Changing a minibinder against a bacterial toxin

The target is a bacterial toxin, or possibly one domain of it: MEEFEFDDEKSRANLAKHGIDFDTAQELWQDPDLLEIQAKTEGEPRFLIIGRVGAKHWSAVVTYREGRIRLISVRRSRKREVELYEC

The starting minibinder is: NEEEEIKKELKKLLRDIKKQKEKVKGKAPDYVFSPNIIQLFKYRGRLLRLIKRVKNKKIREAAKEKMSKIRAHGAYSFAVQLEDAAEDLLKALQ

Predicted complex (target, then binder):
């Protein structure tokens, strides 16, 4: 079972802005078809997670801290991200 | 027969995966939406579709489980994991 961490204030802001908090977003890791790939960043490596929660596709940005998954942001998947997930 | 066709298609896919693996070996990590990563996701899709055609439930479910654990942290690592999954499936069908 994955271990998660996140900033509570950021989770609340994410819920307000994107309609999902970081507790609910953890359900992405129950998707057997979950995709994880390195995102283009400078500095600390970040990873794009694409998966389903219910009928909807969500994309999360995460980083790894000492084996824990740090959730940075989560939003509805964009068309290109859904296409990658479904190809 | 259908299983022989699956093995034939799997061998072709494995060749494609190996070629892509060598193409990206030793290079800086590719990122999401790079051409190399997109191509590897297309190979992943081809492999998933072949797995669905496998009649033997034990083999099919083992292959599905292996695929669910693949993480694409870089193009080379992704290619290696796809190669390993394809090779395991081919061995199981022989």
């Amino acid at each position: 079972m994955e271990e998660f961490e996140f900033d509570d204030e950021k989770s609340r802001a994410n819920l307000a802005k994107h309609g999902i908090d970081f507790d609910t977003a953890q359900e992405l890791w129950q998707d057997p078809d979950l995709l994880e790939i390195q995102a283009k960043t400078e500095g600390e490596p970040r990873f794009l997670i694409i998966g389903r929660v219910g009928a909807k596709h969500w994309s999360a940005v995460v980083t790894y801290r000492e084996g824990r998954i740090r959730l940075i942001s989560v939003r509805r998947s964009r068309k290109r991200e859904v296409e990658l997930y479904e190809c | 027969n259908e299983e022989e066709e699956i093995k034939k298609e799997l061998k072709k896919l494995l060749r494609d995966i190996k070629k892509q693996k060598e193409k990206v070996k030793g290079k800086a990590p590719d990122y999401v939406f790079s051409p190399n990563i997109i191509q590897l996701f297309k190979y992943r899709g081809r492999l998933l579709r072949l797995i669905k055609r496998v009649k033997n439930k034990k083999i099919r479910e083992a292959a599905k489980e292996k695929m669910s654990k693949i993480r694409a942290h870089g193009a080379y690592s992704f290619a290696v994991q796809l190669e390993d999954a394809a090779e395991d499936l081919l061995k199981a069908l022989q």

Every structure and binding outcome here comes from a computer prediction, and none is measured.

Q: How does the F41M mutant stack up against the starting design on predicted binding?

A: Ahead of it. In the binder's second helix, F41 rests against target L35, I37 and L84. Methionine keeps L35 and L84 and trades I37 for C87, while binder F33 also reaches L84. A slimmer side chain may let the surfaces settle together better. This mutant becomes the incumbent, the best design so far, on which new changes are made.

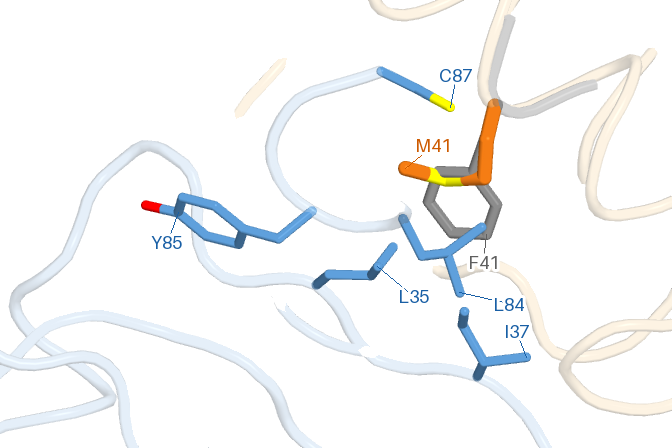
F41M beside target L35, I37, L84, Y85 and C87, with the old side chain gray, the new one orange and target residues blue. Here and below, any dashes link polar atoms that lie close in one sampled model; the text goes by what most predictions agree on, which may be fewer bonds.

Q: Is V32R predicted to strengthen binding to the toxin?

A: No, modelled binding gets far weaker. The binder's loop residue V32 touches target I37 and makes a backbone hydrogen bond with target Q38. With arginine, no reliable complex emerges. A long, charged side chain probably fits poorly where the backbones come so close.

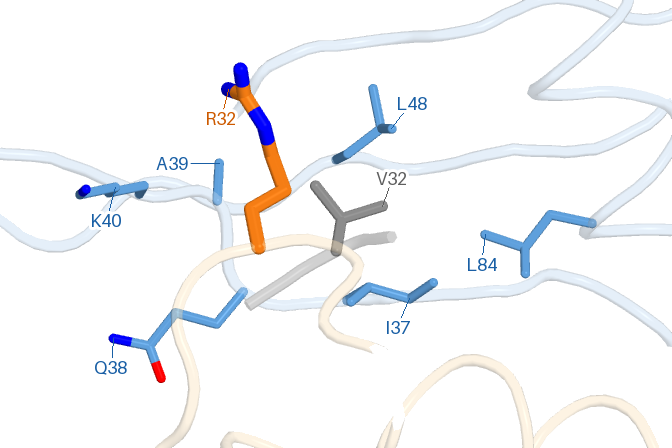
V32R, overlaid on the incumbent's pose, with target I37, Q38, A39, K40, L48 and L84.

Q: Should we expect a better binder from H73N?

A: No, the prediction is a worse one. From a binder loop, H73 hydrogen bonds to target E36 and lies against both E36 and F47. Asparagine keeps only F47, which suggests that its shorter amide cannot serve both partners as the ring does.

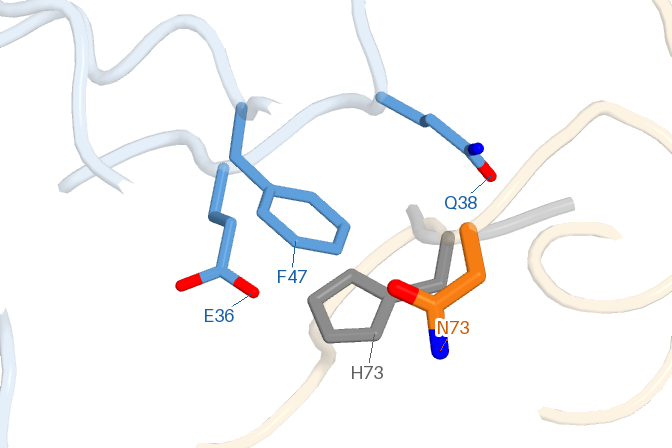
H73N with target E36, Q38 and F47.

Q: Would you judge that F33E makes a better or a worse binder?

A: A far worse one, by prediction. The binder's loop residue F33 sits against target R80, E81 and L84, and the mutant has no dependable placement. Glutamate could in principle pair with R80, but it gives up a broad nonpolar face and brings negative charge near E81.

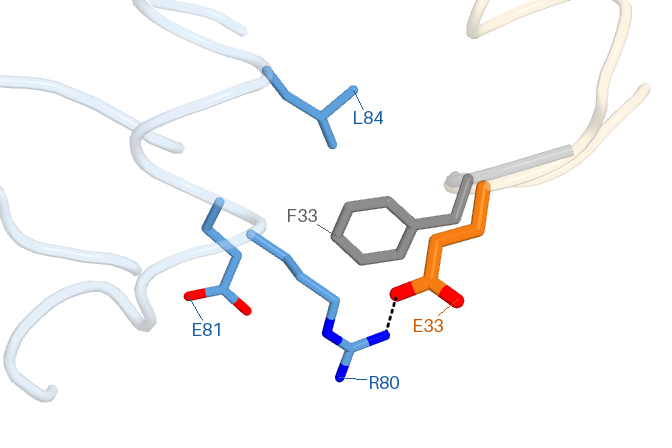
F33E with target R80, E81 and L84.

Q: Where does a mutant with V32T and R71N stand against the incumbent?

A: Far behind in predicted binding, with no trustworthy bound structure. Threonine puts a hydroxyl where valine meets target I37, and asparagine removes the charge that lets the binder's loop residue R71 form a salt bridge with target E36. Either change, or both, could be responsible.

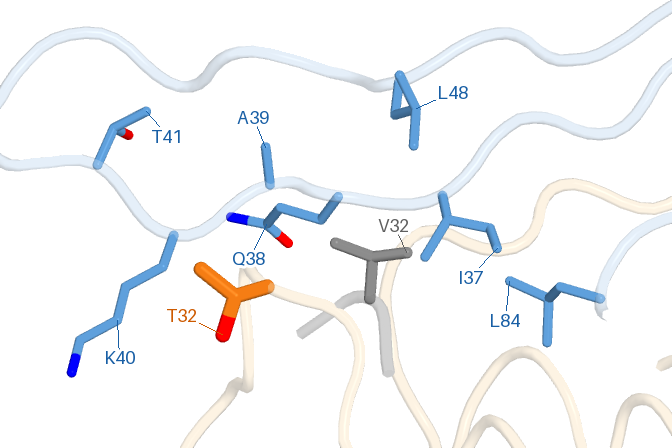
V32T, overlaid on the incumbent's pose, with target I37, Q38, A39, K40, T41, L48 and L84.

Q: Does F33K tighten the modelled binding?

A: No, it is predicted to become much weaker. The ring that covers target R80, E81 and L84 is gone, and the binder's position turns uncertain. Since both charges fare badly, the loss of the ring seems to matter more than the sign of the charge.

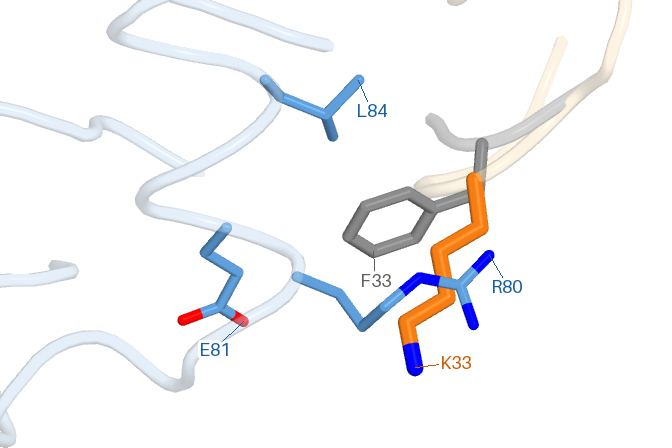
F33K with target R80, E81 and L84.

Q: Would ordering F33G be expected to give us a better binder than we have?

A: No, a far worse one is predicted. Glycine offers no side chain to target R80, E81 and L84, and it may also loosen the binder's loop. No convincing complex forms.

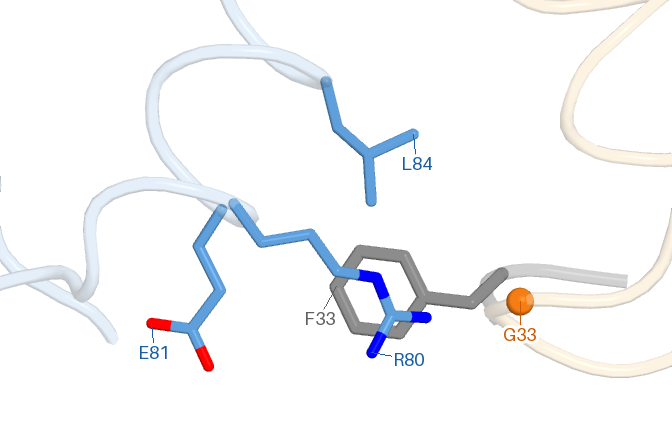
F33G with target R80, E81 and L84.

Q: What is your assessment of R49Y, a better binder or a worse one?

A: A worse one, as computed. In the binder's second helix, R49 hydrogen bonds to the backbone of target C87. Tyrosine finds no lasting partner, and a contact gained between binder R44 and target L35 apparently does not compensate.

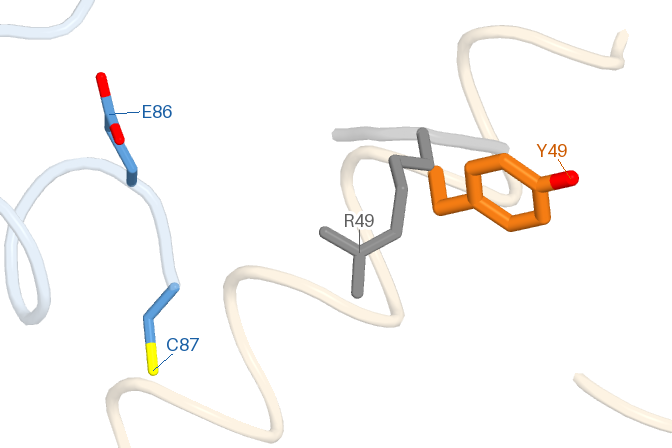
R49Y with target E86 and C87.

Q: How does F33L together with R71K compare with the incumbent?

A: It falls far behind in predicted binding and cannot be placed with confidence. Leucine stays nonpolar and lysine stays positive, so shape may matter: the flat ring against target R80, E81 and L84, or arginine's forked tip against target E36. The two effects cannot be separated here.

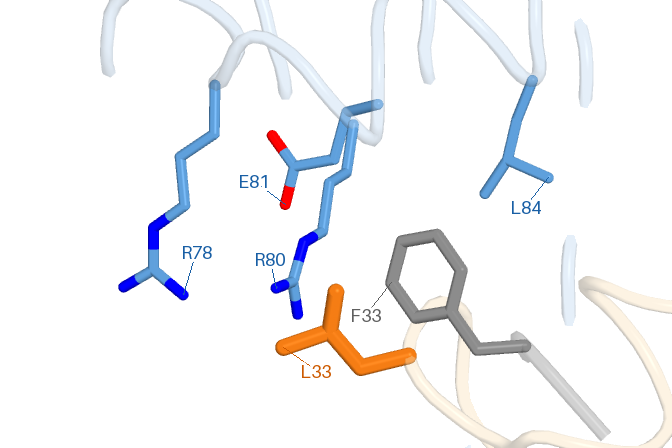
F33L with target R78, R80, E81 and L84.

Q: Does L48K strengthen the predicted binding?

A: Yes, it is modelled as stronger. Binder L48, in the second helix, only grazes target D33, whereas lysine forms a salt bridge with it. Giving this acidic loop residue a positive partner is the likely benefit. L48K is carried forward alongside F41M.

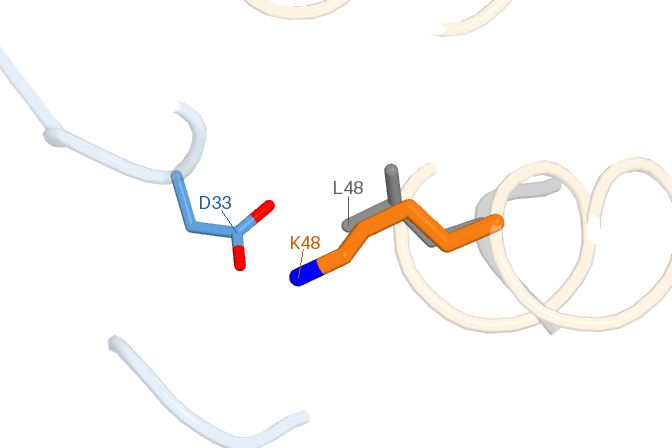
L48K with target D33.

Q: Would Y31W with H73Y give us a better binder?

A: No, the pair is predicted to be worse. Binder Y31 lies along target Q38, A39 and K40, but tryptophan touches only K40. Tyrosine at binder position 73 keeps target F47 and loses the hydrogen bond to E36. The backbone bond from binder V32 to target Q38 also disappears. The larger rings may disturb the fit along this strand, though neither is tested alone.

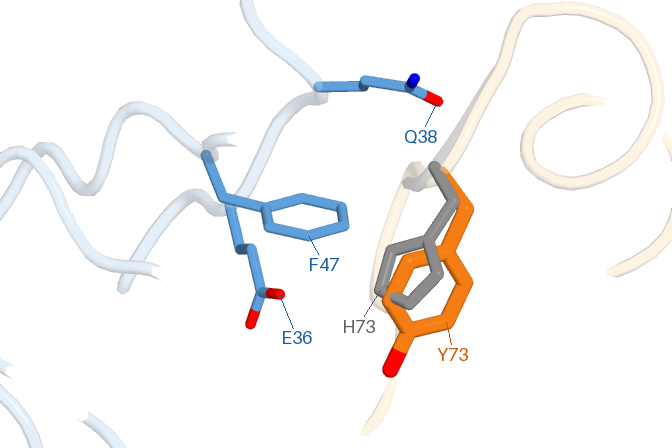
H73Y with target E36, Q38 and F47.

Q: Does F33D turn the incumbent into a better or a worse binder?

A: A much worse one, according to the prediction. Aspartate forms a salt bridge with target R80 but gives up E81 and L84. A charge pair appears to be a poor exchange for the ring's broad packing.

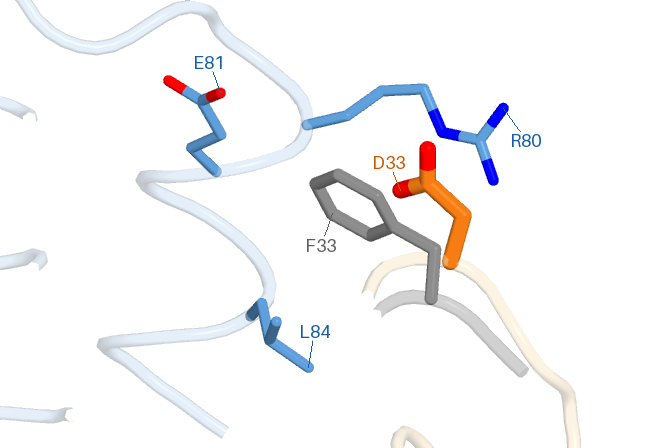
F33D with target R80, E81 and L84.

Q: How does F33S measure up against the incumbent?

A: It trails far behind in computed binding, without a credible bound arrangement. Serine is uncharged, but presumably too small and polar to replace phenylalanine against target R80, E81 and L84.

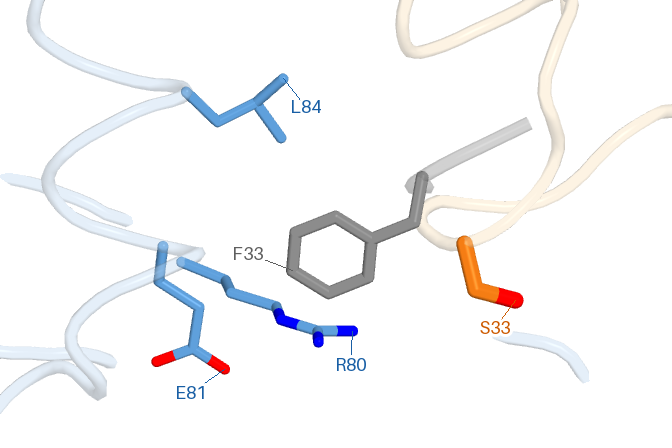
F33S with target R80, E81 and L84.

Q: Do M41A and D88E together strengthen binding?

A: Yes, predicted binding is far stronger. Binder M41 by now touches target L35, L84, Y85 and C87, and alanine keeps only L84. Meanwhile binder R44 gains packing against target L35, and binder K48 against target D33. Position 88, in the binder's fourth helix, has no stable target contact before or after. Less bulk at 41 may let its neighbours settle closer, but an indirect effect of D88E cannot be excluded. Both changes enter the incumbent.

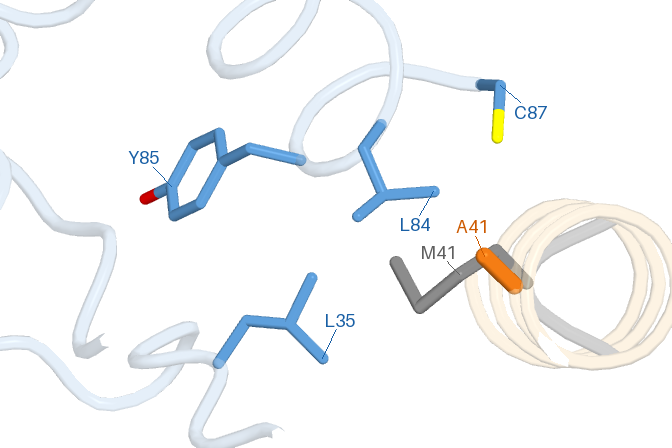
M41A with target L35, L84, Y85 and C87.

Q: If we order R44F, should we expect a better binder?

A: No, we should expect a worse one. From the binder's second helix, R44 hydrogen bonds to the backbones of target D33 and Y85 while leaning on L35. Phenylalanine keeps L35 but cannot make those bonds, which probably explains the setback. Packing of binder K48 against target D33, and of binder S68 against target P32, is lost too.

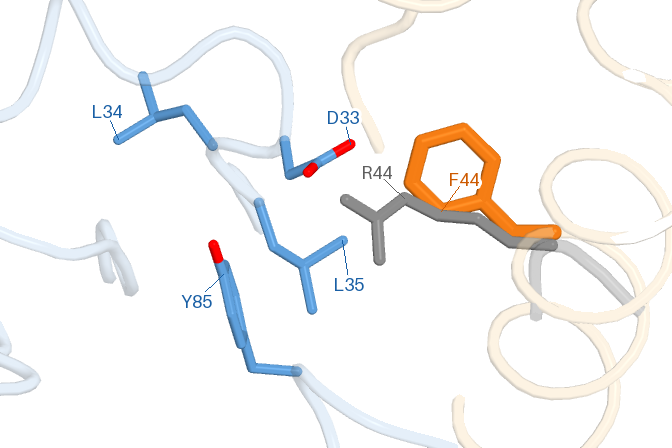
R44F with target D33, L34, L35 and Y85.

Q: Would you call L50I a better or a worse binder?

A: Neither, as predicted binding stays comparable. At this position in the binder's second helix, neither side chain keeps in touch with the target. The incumbent retains leucine.

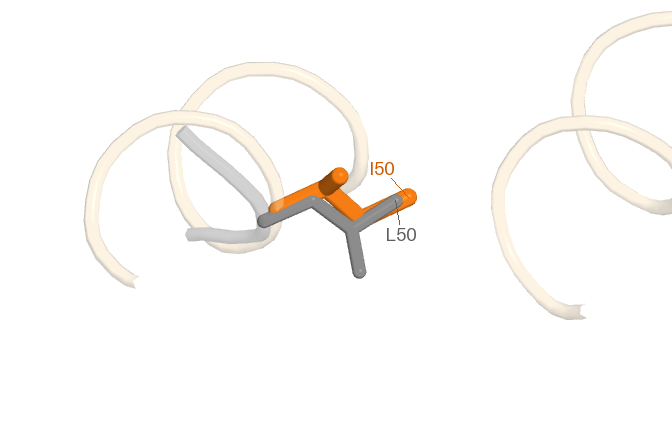
L50I, with no target residue near enough to draw.

Q: How does the mutant with K42E and F78M fare against the incumbent?

A: It comes in behind on predicted binding. Binder position 42, in the second helix, still touches target C87, and position 78, in the fourth, still only brushes target L35. Binder H73 loses its packing against target E36, but the contacts do not clearly explain the result or single out either change.

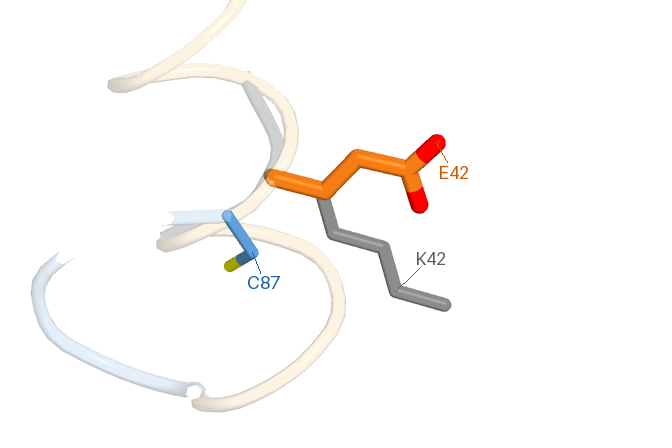
K42E with target C87.

The best design overall is therefore the incumbent carrying F41A, L48K and D88E relative to the start. It is predicted to bind far better than the starting design, and its interface is modelled with confidence.

Its sequence is: NEEEEIKKELKKLLRDIKKQKEKVKGKAPDYVFSPNIIQLAKYRGRLKRLIKRVKNKKIREAAKEKMSKIRAHGAYSFAVQLEDAAEELLKALQ

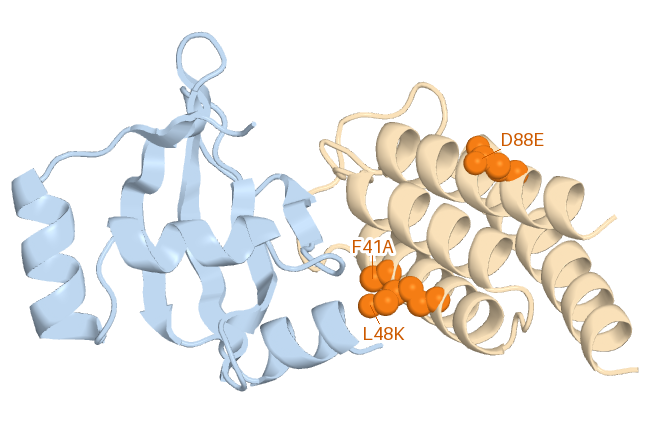
The final complex, with the target pale blue, the binder pale orange and the side chains that differ from the start as orange spheres.

So what does this toxin want from a binder? Along target E36 to K40, the predictions favor closely fitted loops, with binder V32 and A72 making backbone hydrogen bonds. They favor keeping a compact nonpolar residue at binder position 32, Y31 beside it, and R71 and H73 as the salt bridge and hydrogen bond partners of target E36. Against target R80, E81 and L84, they strongly favor phenylalanine at binder position 33.

On the binder's second helix, the predictions favor a smaller nonpolar side chain at 41, facing target L84, although alanine is tested only together with D88E. Around it they prefer long, positive side chains: R44 and R49 to bond with the target's backbone, and K48 to pair with target D33. They argue against charged or tiny residues at binder position 33, arginine at 32, asparagine at 73, and aromatic rings in place of the arginines at 44 and 49.